Client: This site on a toxin from Acidobacteriota mixes greasy side chains with charges of both signs. How does a nanobody cover the former while finding partners for the latter?

The target sequence is: MRTIKVAATATEDLQEIWAYVAQHDTQAANKLIKEITGKFALLRDFPQTGREQYKLLVNLRSFAVKDYLIFYQPFADRIEILRVLHGSRDIESIFDSFLDSL

The starting nanobody is: EVQLVESGGGLVQAGESLRLSCAASGSTFGIKSSGWYRQPPGKQREGVAAIDSDGILYYAESVKGRFAISKANAKNTVYLQMNSLRPEDTAVYYCKVVIGETVYWGQGTQVTVSS

Predicted structure:
Amino acid sequence: MRTIKVAATATEDLQEIWAYVAQHDTQAANKLIKEITGKFALLRDFPQTGREQYKLLVNLRSFAVKDYLIFYQPFADRIEILRVLHGSRDIESIFDSFLDSL
Amino acid sequence: EVQLVESGGGLVQAGESLRLSCAASGSTFGIKSSGWYRQPPGKQREGVAAIDSDGILYYAESVKGRFAISKANAKNTVYLQMNSLRPEDTAVYYCKVVIGETVYWGQGTQVTVSS
Repeated sequence: MRTIKVAATATEDLQEIWAYVAQHDTQAANKLIKEITGKFALLRDFPQTGREQYKLLVNLRSFAVKDYLIFYQPFADRIEILRVLHGSRDIESIFDSFLDSL
Repeated sequence: EVQLVESGGGLVQAGESLRLSCAASGSTFGIKSSGWYRQPPGKQREGVAAIDSDGILYYAESVKGRFAISKANAKNTVYLQMNSLRPEDTAVYYCKVVIGETVYWGQGTQVTVSS
């Protein structure tokens, strides 16, 4: 079975999402994070479920959970969760800056 | 205690159909999420289909359009309808269910598809 690797950037994204929602309702923030992270095992087991995002990065896929997109790369032995971003954000610009900083 | 009973496997010819069943008993809680996994000869276990706790369906690309996962909540039973079977679908099939916070695996049922 594949493993799940959560990149530091994705962990930071999840923390930012939690903090934003928790300003109104900490229980809702906790529930949202559980809904998002609860998909990681399913993406590990069904890695081609997400939409291909080859224009952003080779071998990148995205999967929608509520208003958020999980960006991940599937590999033979693991999946890597790279980012978790709100769908209203400028995804292309965020990925251009992210890839330039690598 | 929770017990899983898998059924519906067997030997079929290519192009035929099978329906796998996985019935859970021994719990007052319903199935929270469920899936079917398979282990082809000499290969690692792989996901076939799943239903998550939100009711979202997942399929391996190799089975999409041919297989359908479903459940009957009143019966605590998960099904896998397998149509247009191919020799590469030959494997031991395992059901996986989550009840409460616990994951349960079936013992496995052999599906063999001859050409």

Consultant: The structures here are models, so every effect on binding is a prediction rather than a measurement. Numbering runs sequentially along each chain, not by an antibody scheme.

Initially, the binder's CDR2 puts Tyr58 against target Leu42, Phe46, Thr49 and Phe63, and Ala50 against Phe46. Its Asp52 and Asp54 form salt bridges with the target's helical Lys39, while framework Tyr37 hydrogen-bonds to target Asp45. Each step modifies the template, meaning the best design so far.

Client: What does D52E/I56L/Y58W do in CDR2?

Consultant: Predicted binding is sharply reduced, and no reliable pose emerges. Glutamate keeps the charge facing target Lys39 but reaches farther, and tryptophan needs more room than tyrosine. Either could spoil the fit, though neither is separated from I56L.

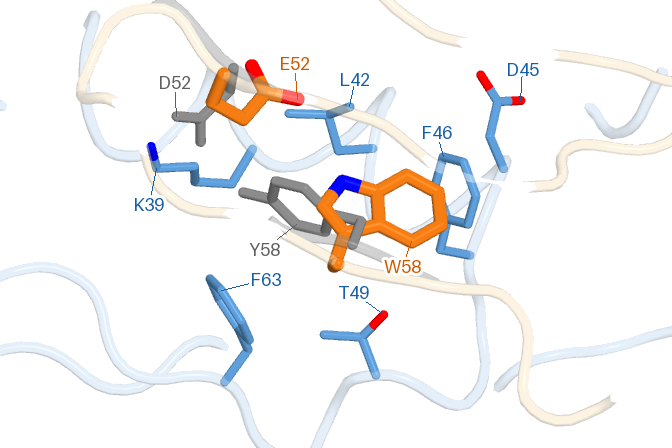
Y58W and D52E overlaid on the earlier pose near Lys39, Leu42, Phe46 and Phe63, with old side chains gray, new ones orange and target residues blue. In every panel, a dashed line is a polar contact in that particular model; only those that persist from model to model count as bonds in the text.

Client: And T102P, in CDR3?

Consultant: Predicted binding is unchanged. Neither threonine nor proline makes lasting contact with the target, and the stiffer backbone appears tolerated.

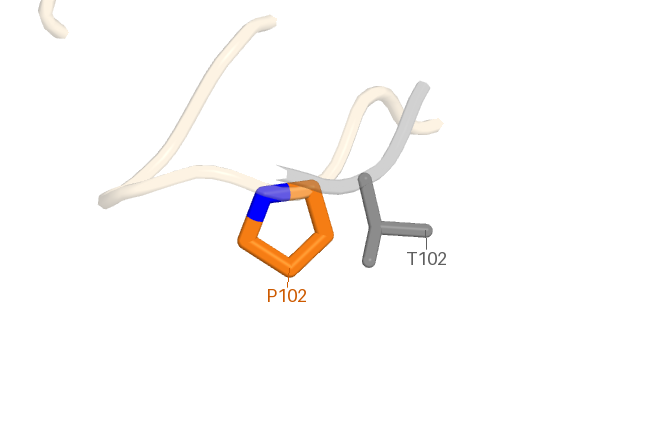
T102P, with no target residue close enough to draw.

Client: What about Y59M, in CDR2?

Consultant: It performs about like the template in silico. Binder Tyr59 only grazes target Phe46 and Thr49, and methionine still brushes Phe46, so the ring seems dispensable.

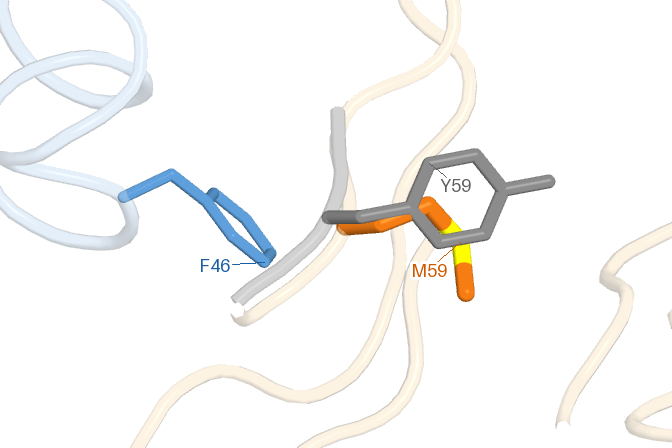
Y59M beside target Phe46.

Client: How does I56N fare?

Consultant: It is expected to reduce affinity. Binder Ile56 just brushes target Lys39, and asparagine has no persistent contact. Nearby, binder Asp54 loses its salt bridge to Lys39 and its proximity to the like-charged target Glu35, while Asp52 stops packing against Leu42. The cost may lie in disturbing these neighbors.

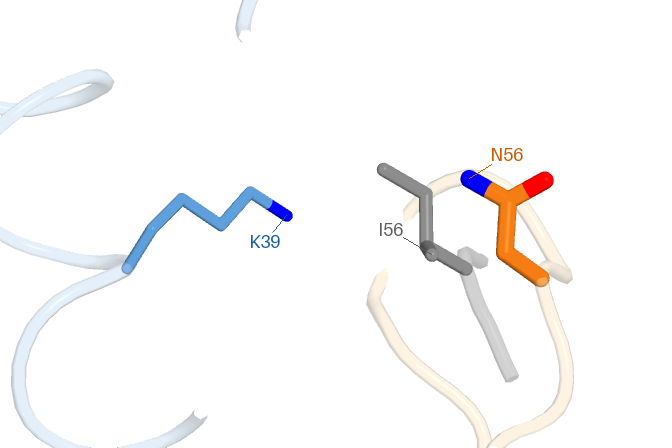
I56N near target Lys39.

Client: What happens with G100D in CDR3?

Consultant: Predicted binding stays level. Neither residue engages the target. Framework Gln44 gains a hydrogen bond to the backbone of target Met1, without evident benefit.

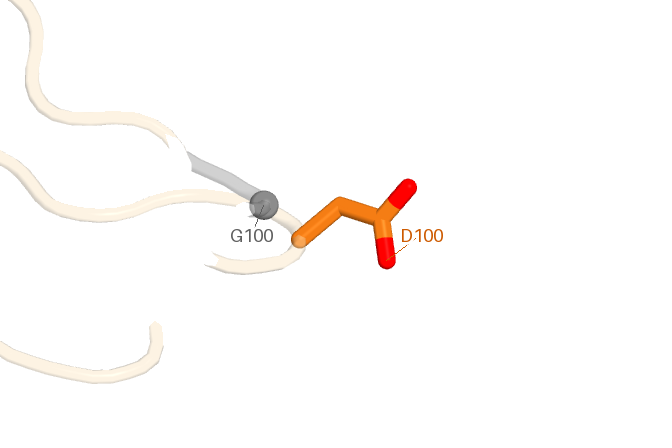
G100D, with no target residue within drawing range.

Client: And D52Y/D54Y/K96D?

Consultant: This is predicted to destabilize the complex severely, leaving no dependable pose. Reversing the charge of CDR3 Lys96 could relieve repulsion from target Arg44, but the tyrosines remove both carboxylates serving target Lys39, a plausible cost.

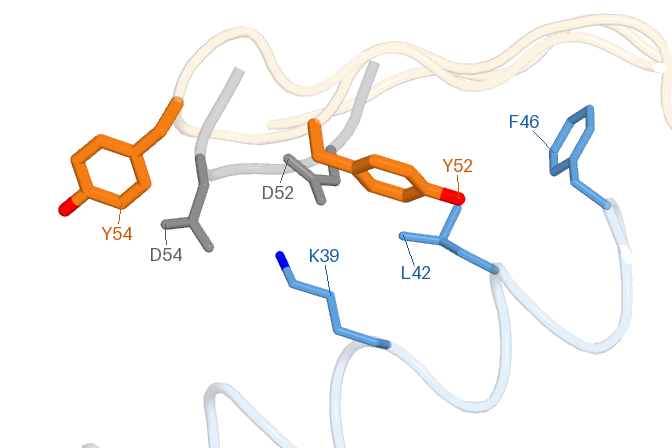
D52Y and D54Y superposed on the earlier pose, with target Lys39, Leu42 and Phe46.

Client: What comes of A50L/D52W/D54L/Y59R?

Consultant: It underperforms badly in silico, with no trustworthy placement. Target Lys39 again loses both acidic partners, now to hydrophobic groups, and leucine may crowd target Phe46 where alanine fits.

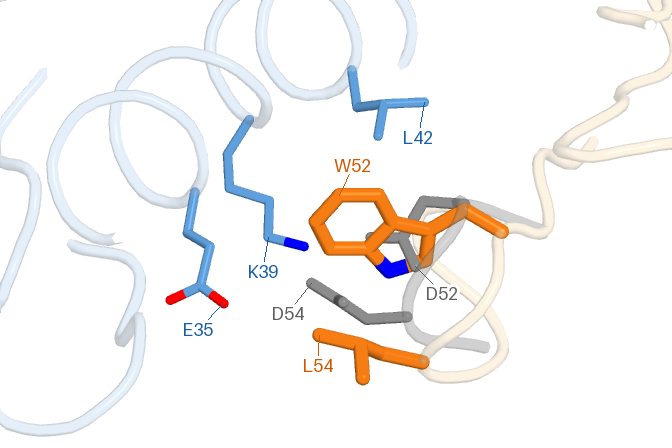
D52W and D54L placed on the earlier pose, near target Glu35, Lys39 and Leu42.

Client: How about Y59L?

Consultant: Expected affinity is essentially the same. Leucine skims target Phe46, as methionine does, consistent with a peripheral position. The hydrogen bond from binder Gln44 to target Met1 appears here too.

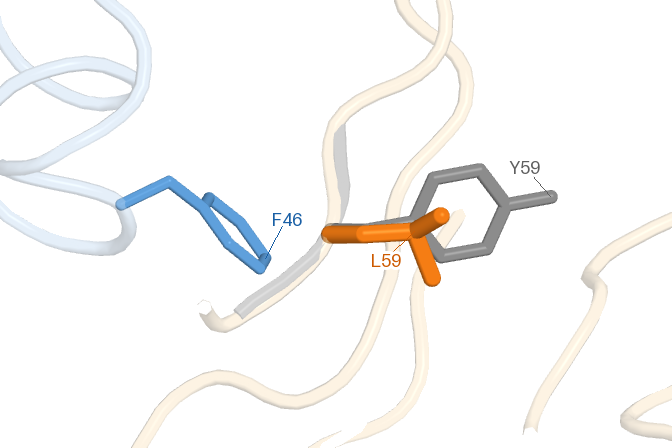
Y59L next to target Phe46.

Client: What does A50R/D52F/Y58F/Y59L give?

Consultant: A steep drop in predicted binding, without a credible pose. Y59L is neutral alone, so suspicion falls on the rest: a long cation against target Phe46, a lost salt bridge to Lys39, and the missing hydroxyl of binder Tyr58.

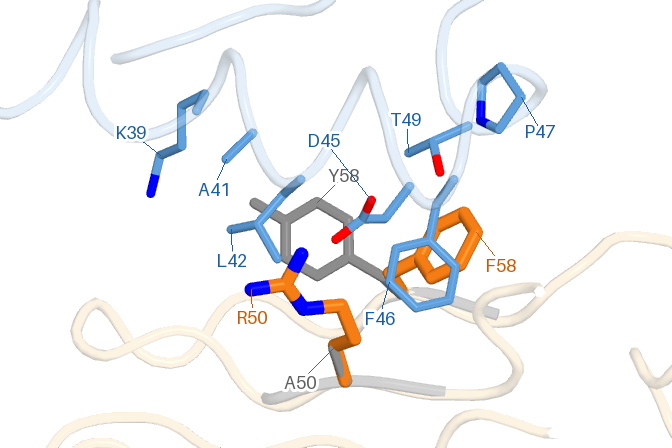
Y58F and A50R overlaid on the earlier pose, with target Leu42, Asp45, Phe46 and Thr49.

Client: And A50T/D52F/D54N/Y58F?

Consultant: It is expected to reduce affinity greatly, and the binder's placement becomes uncertain. Threonine is much smaller than arginine, but target Lys39 now has neither carboxylate. Asparagine can hydrogen-bond, yet cannot balance a charge.

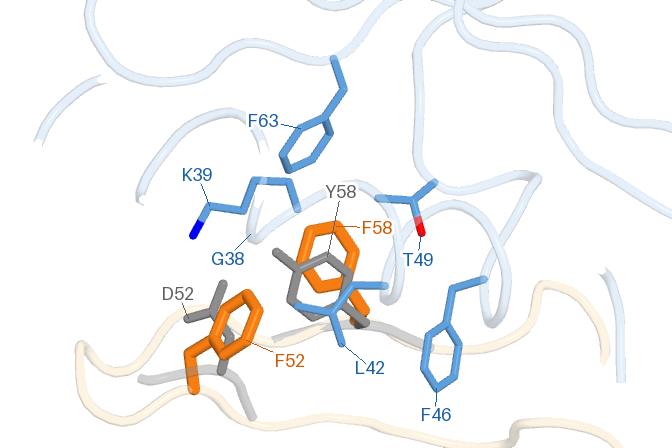
Y58F and D52F set on the earlier pose, with target Lys39, Leu42, Phe46 and Phe63.

Client: What about A50Y/D52G/Y58L/K96R?

Consultant: The variant falls far below the template in silico, with no convincing pose. It removes a salt bridge to target Lys39, trades the broad Tyr58 ring for leucine, and adds bulk beside target Phe46. Arginine also keeps a positive charge where Lys96 sits near target Arg44. Their individual costs are unknown.

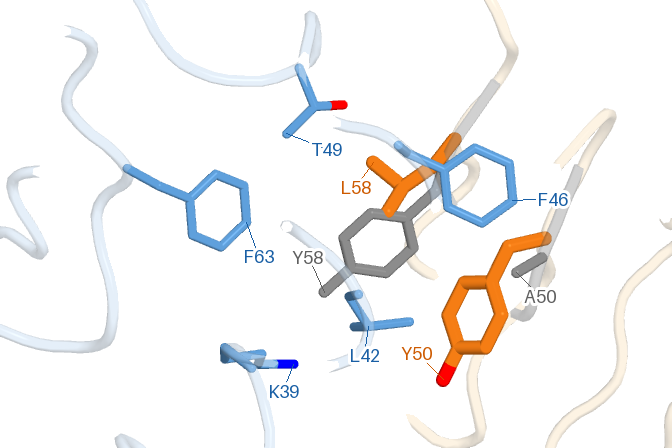
Y58L and A50Y among target Leu42, Phe46, Thr49 and Phe63.

Client: How does G30K/K32E/G100D, in CDR1 and CDR3, compare?

Consultant: Predicted binding is improved, and this becomes the template. None of these positions holds a stable target contact before or after, so contacts don't explain it. G100D is neutral alone, which hints at the CDR1 pair or the combination.

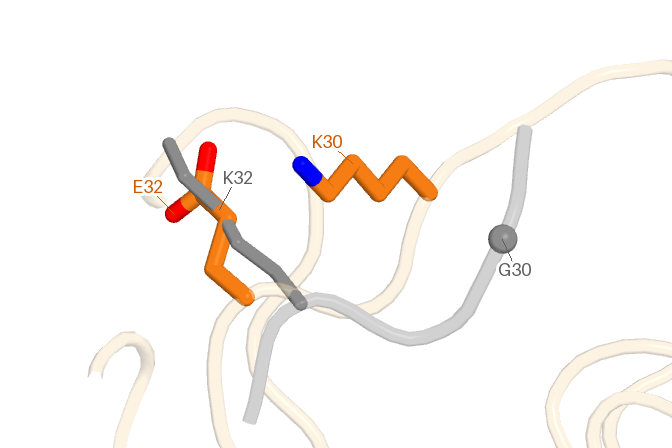
G30K and K32E, with no target residue near enough to show.

Client: And T28I, in CDR1?

Consultant: It outperforms the template in silico, so it is carried forward too. Neither side chain sits against the target. An effect on loop shape is conceivable, but the contacts offer no reason.

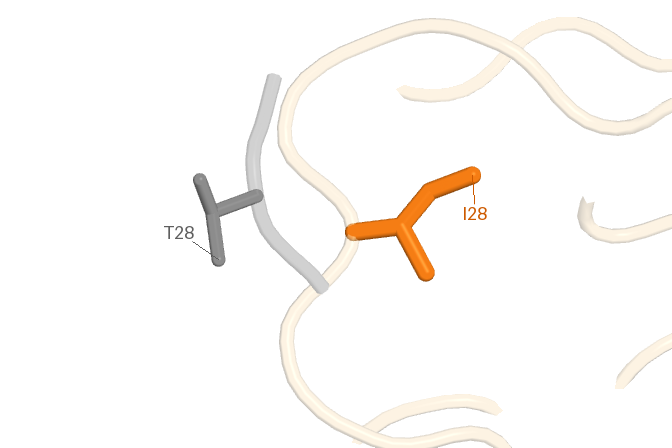
T28I with the old binder laid onto the new pose, and no target residue close enough to draw.

Client: What does S53N do in CDR2?

Consultant: Predicted binding holds steady, and the template stays. Asparagine hydrogen-bonds to target Lys39, which serine does not, and binder Ser33 gains packing against target Leu42. An exposed hydrogen bond may merely replace one with water.

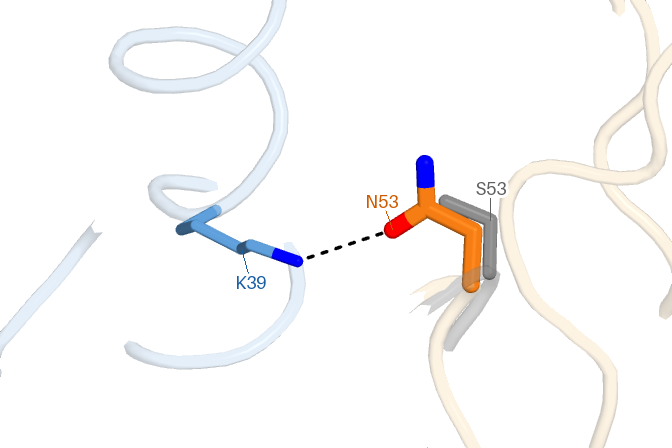
S53N beside target Lys39.

Client: What about E32R/A50D/I56M/E101V?

Consultant: It is predicted to destabilize the complex greatly, and no pose is dependable. In this template, binder Glu101 forms a salt bridge with the target's helical Lys34, Glu32 grazes that lysine, and Ile56 rests on target Phe63. The changes strip both acids from Lys34, put a cation nearby and set a carboxylate against target Phe46. Any of these could hurt.

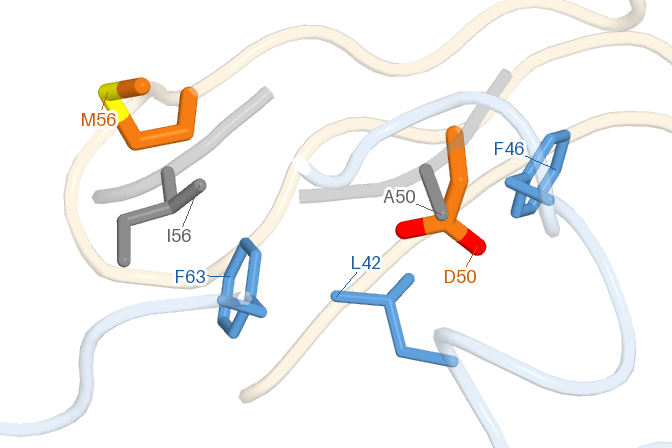
A50D and I56M near target Leu42, Phe46 and Phe63.

Client: And F29D/S53N/I56N/E101D?

Consultant: This combination is expected to enhance affinity and becomes the template. Binder Asp101 keeps the salt bridge to target Lys34, Asn56 takes over the packing on Phe63, and Asn53 brushes Lys39. Position 29 in CDR1 stays off the target. No single change can take credit. I56N alone lowers predicted binding in the starting design, so either its surroundings matter or the other changes outweigh it.

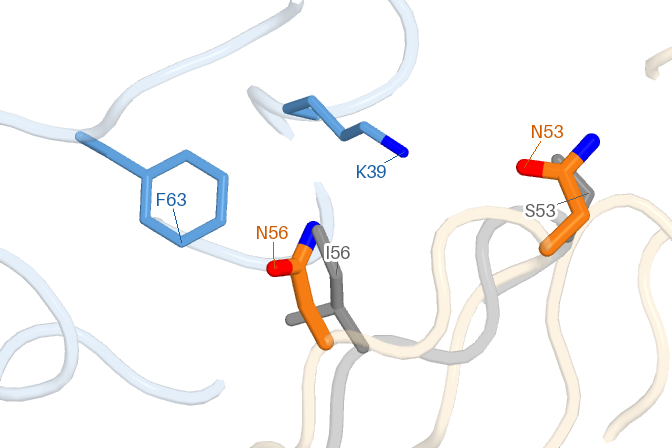
I56N and S53N with target Lys39 and Phe63.

Client: What happens with S33T/D52L/Y58L/Y59F?

Consultant: Predicted binding is drastically reduced, with no reliable pose. Binder Ser33 and Tyr59 touch the target only lightly, so the likelier causes are losing Asp52's salt bridge to target Lys39 and Tyr58's broad ring.

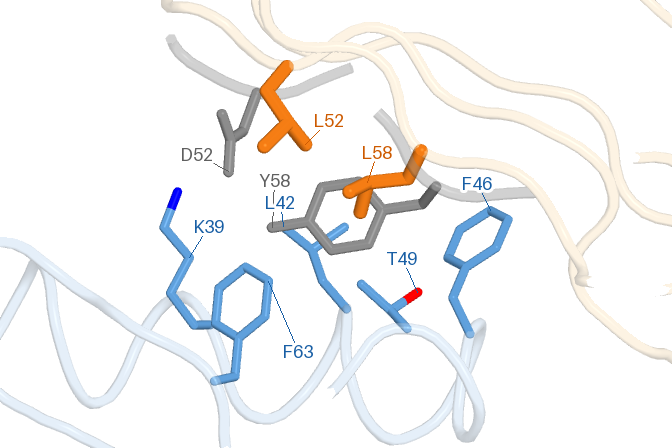
Y58L and D52L with target Lys39, Leu42, Phe46, Thr49 and Phe63.

Client: Which design comes out best overall?

Consultant: The one carrying T28I/F29D/G30K/K32E/S53N/I56N/G100D/E101D, which far outperforms the start in silico and has a confidently modeled interface.

Its sequence is: EVQLVESGGGLVQAGESLRLSCAASGSIDKIESSGWYRQPPGKQREGVAAIDNDGNLYYAESVKGRFAISKANAKNTVYLQMNSLRPEDTAVYYCKVVIDDTVYWGQGTQVTVSS

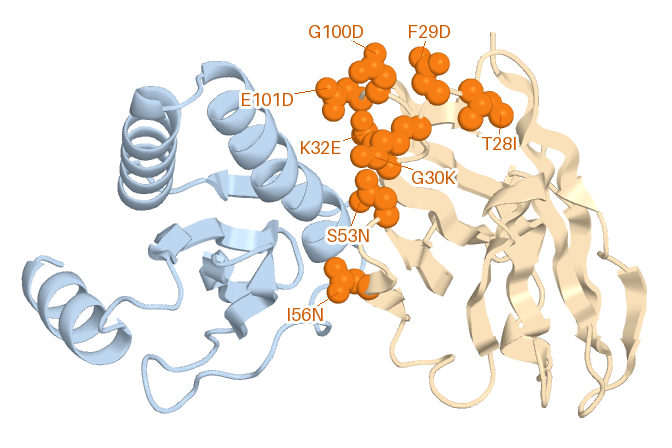
The whole final complex, with the target pale blue, the binder pale orange and side chains differing from the start as orange spheres.

Client: So what does this target want from a binder?

Consultant: The predictions favor a hydrophobic center flanked by acids. Keep binder Tyr58 across target Leu42, Phe46, Thr49 and Phe63, with a small Ala50 against Phe46. Give each of the target's two contacted lysines a pair of carboxylates: Asp52 and Asp54 for Lys39, Glu32 and Asp101 for Lys34.

Around these, the final model has binder Tyr37 hydrogen-bonding to target Asp45, and Lys96 forming a salt bridge with Asp45 despite lying near Arg44. Binder Gln44 bonds to the backbone of target Met1, Glu61 rests on target Gln48, and Asn56 on Phe63.

Avoid removing those acids, or adding bulk or charge at binder position 50. Every variant altering position 50, 52 or 58 loses its predicted pose, although each carries several changes, so none of these residues is individually shown to be essential. Binder positions 59 and 102 tolerate the single changes tried, and CDR1 deserves attention even where it makes no direct contact.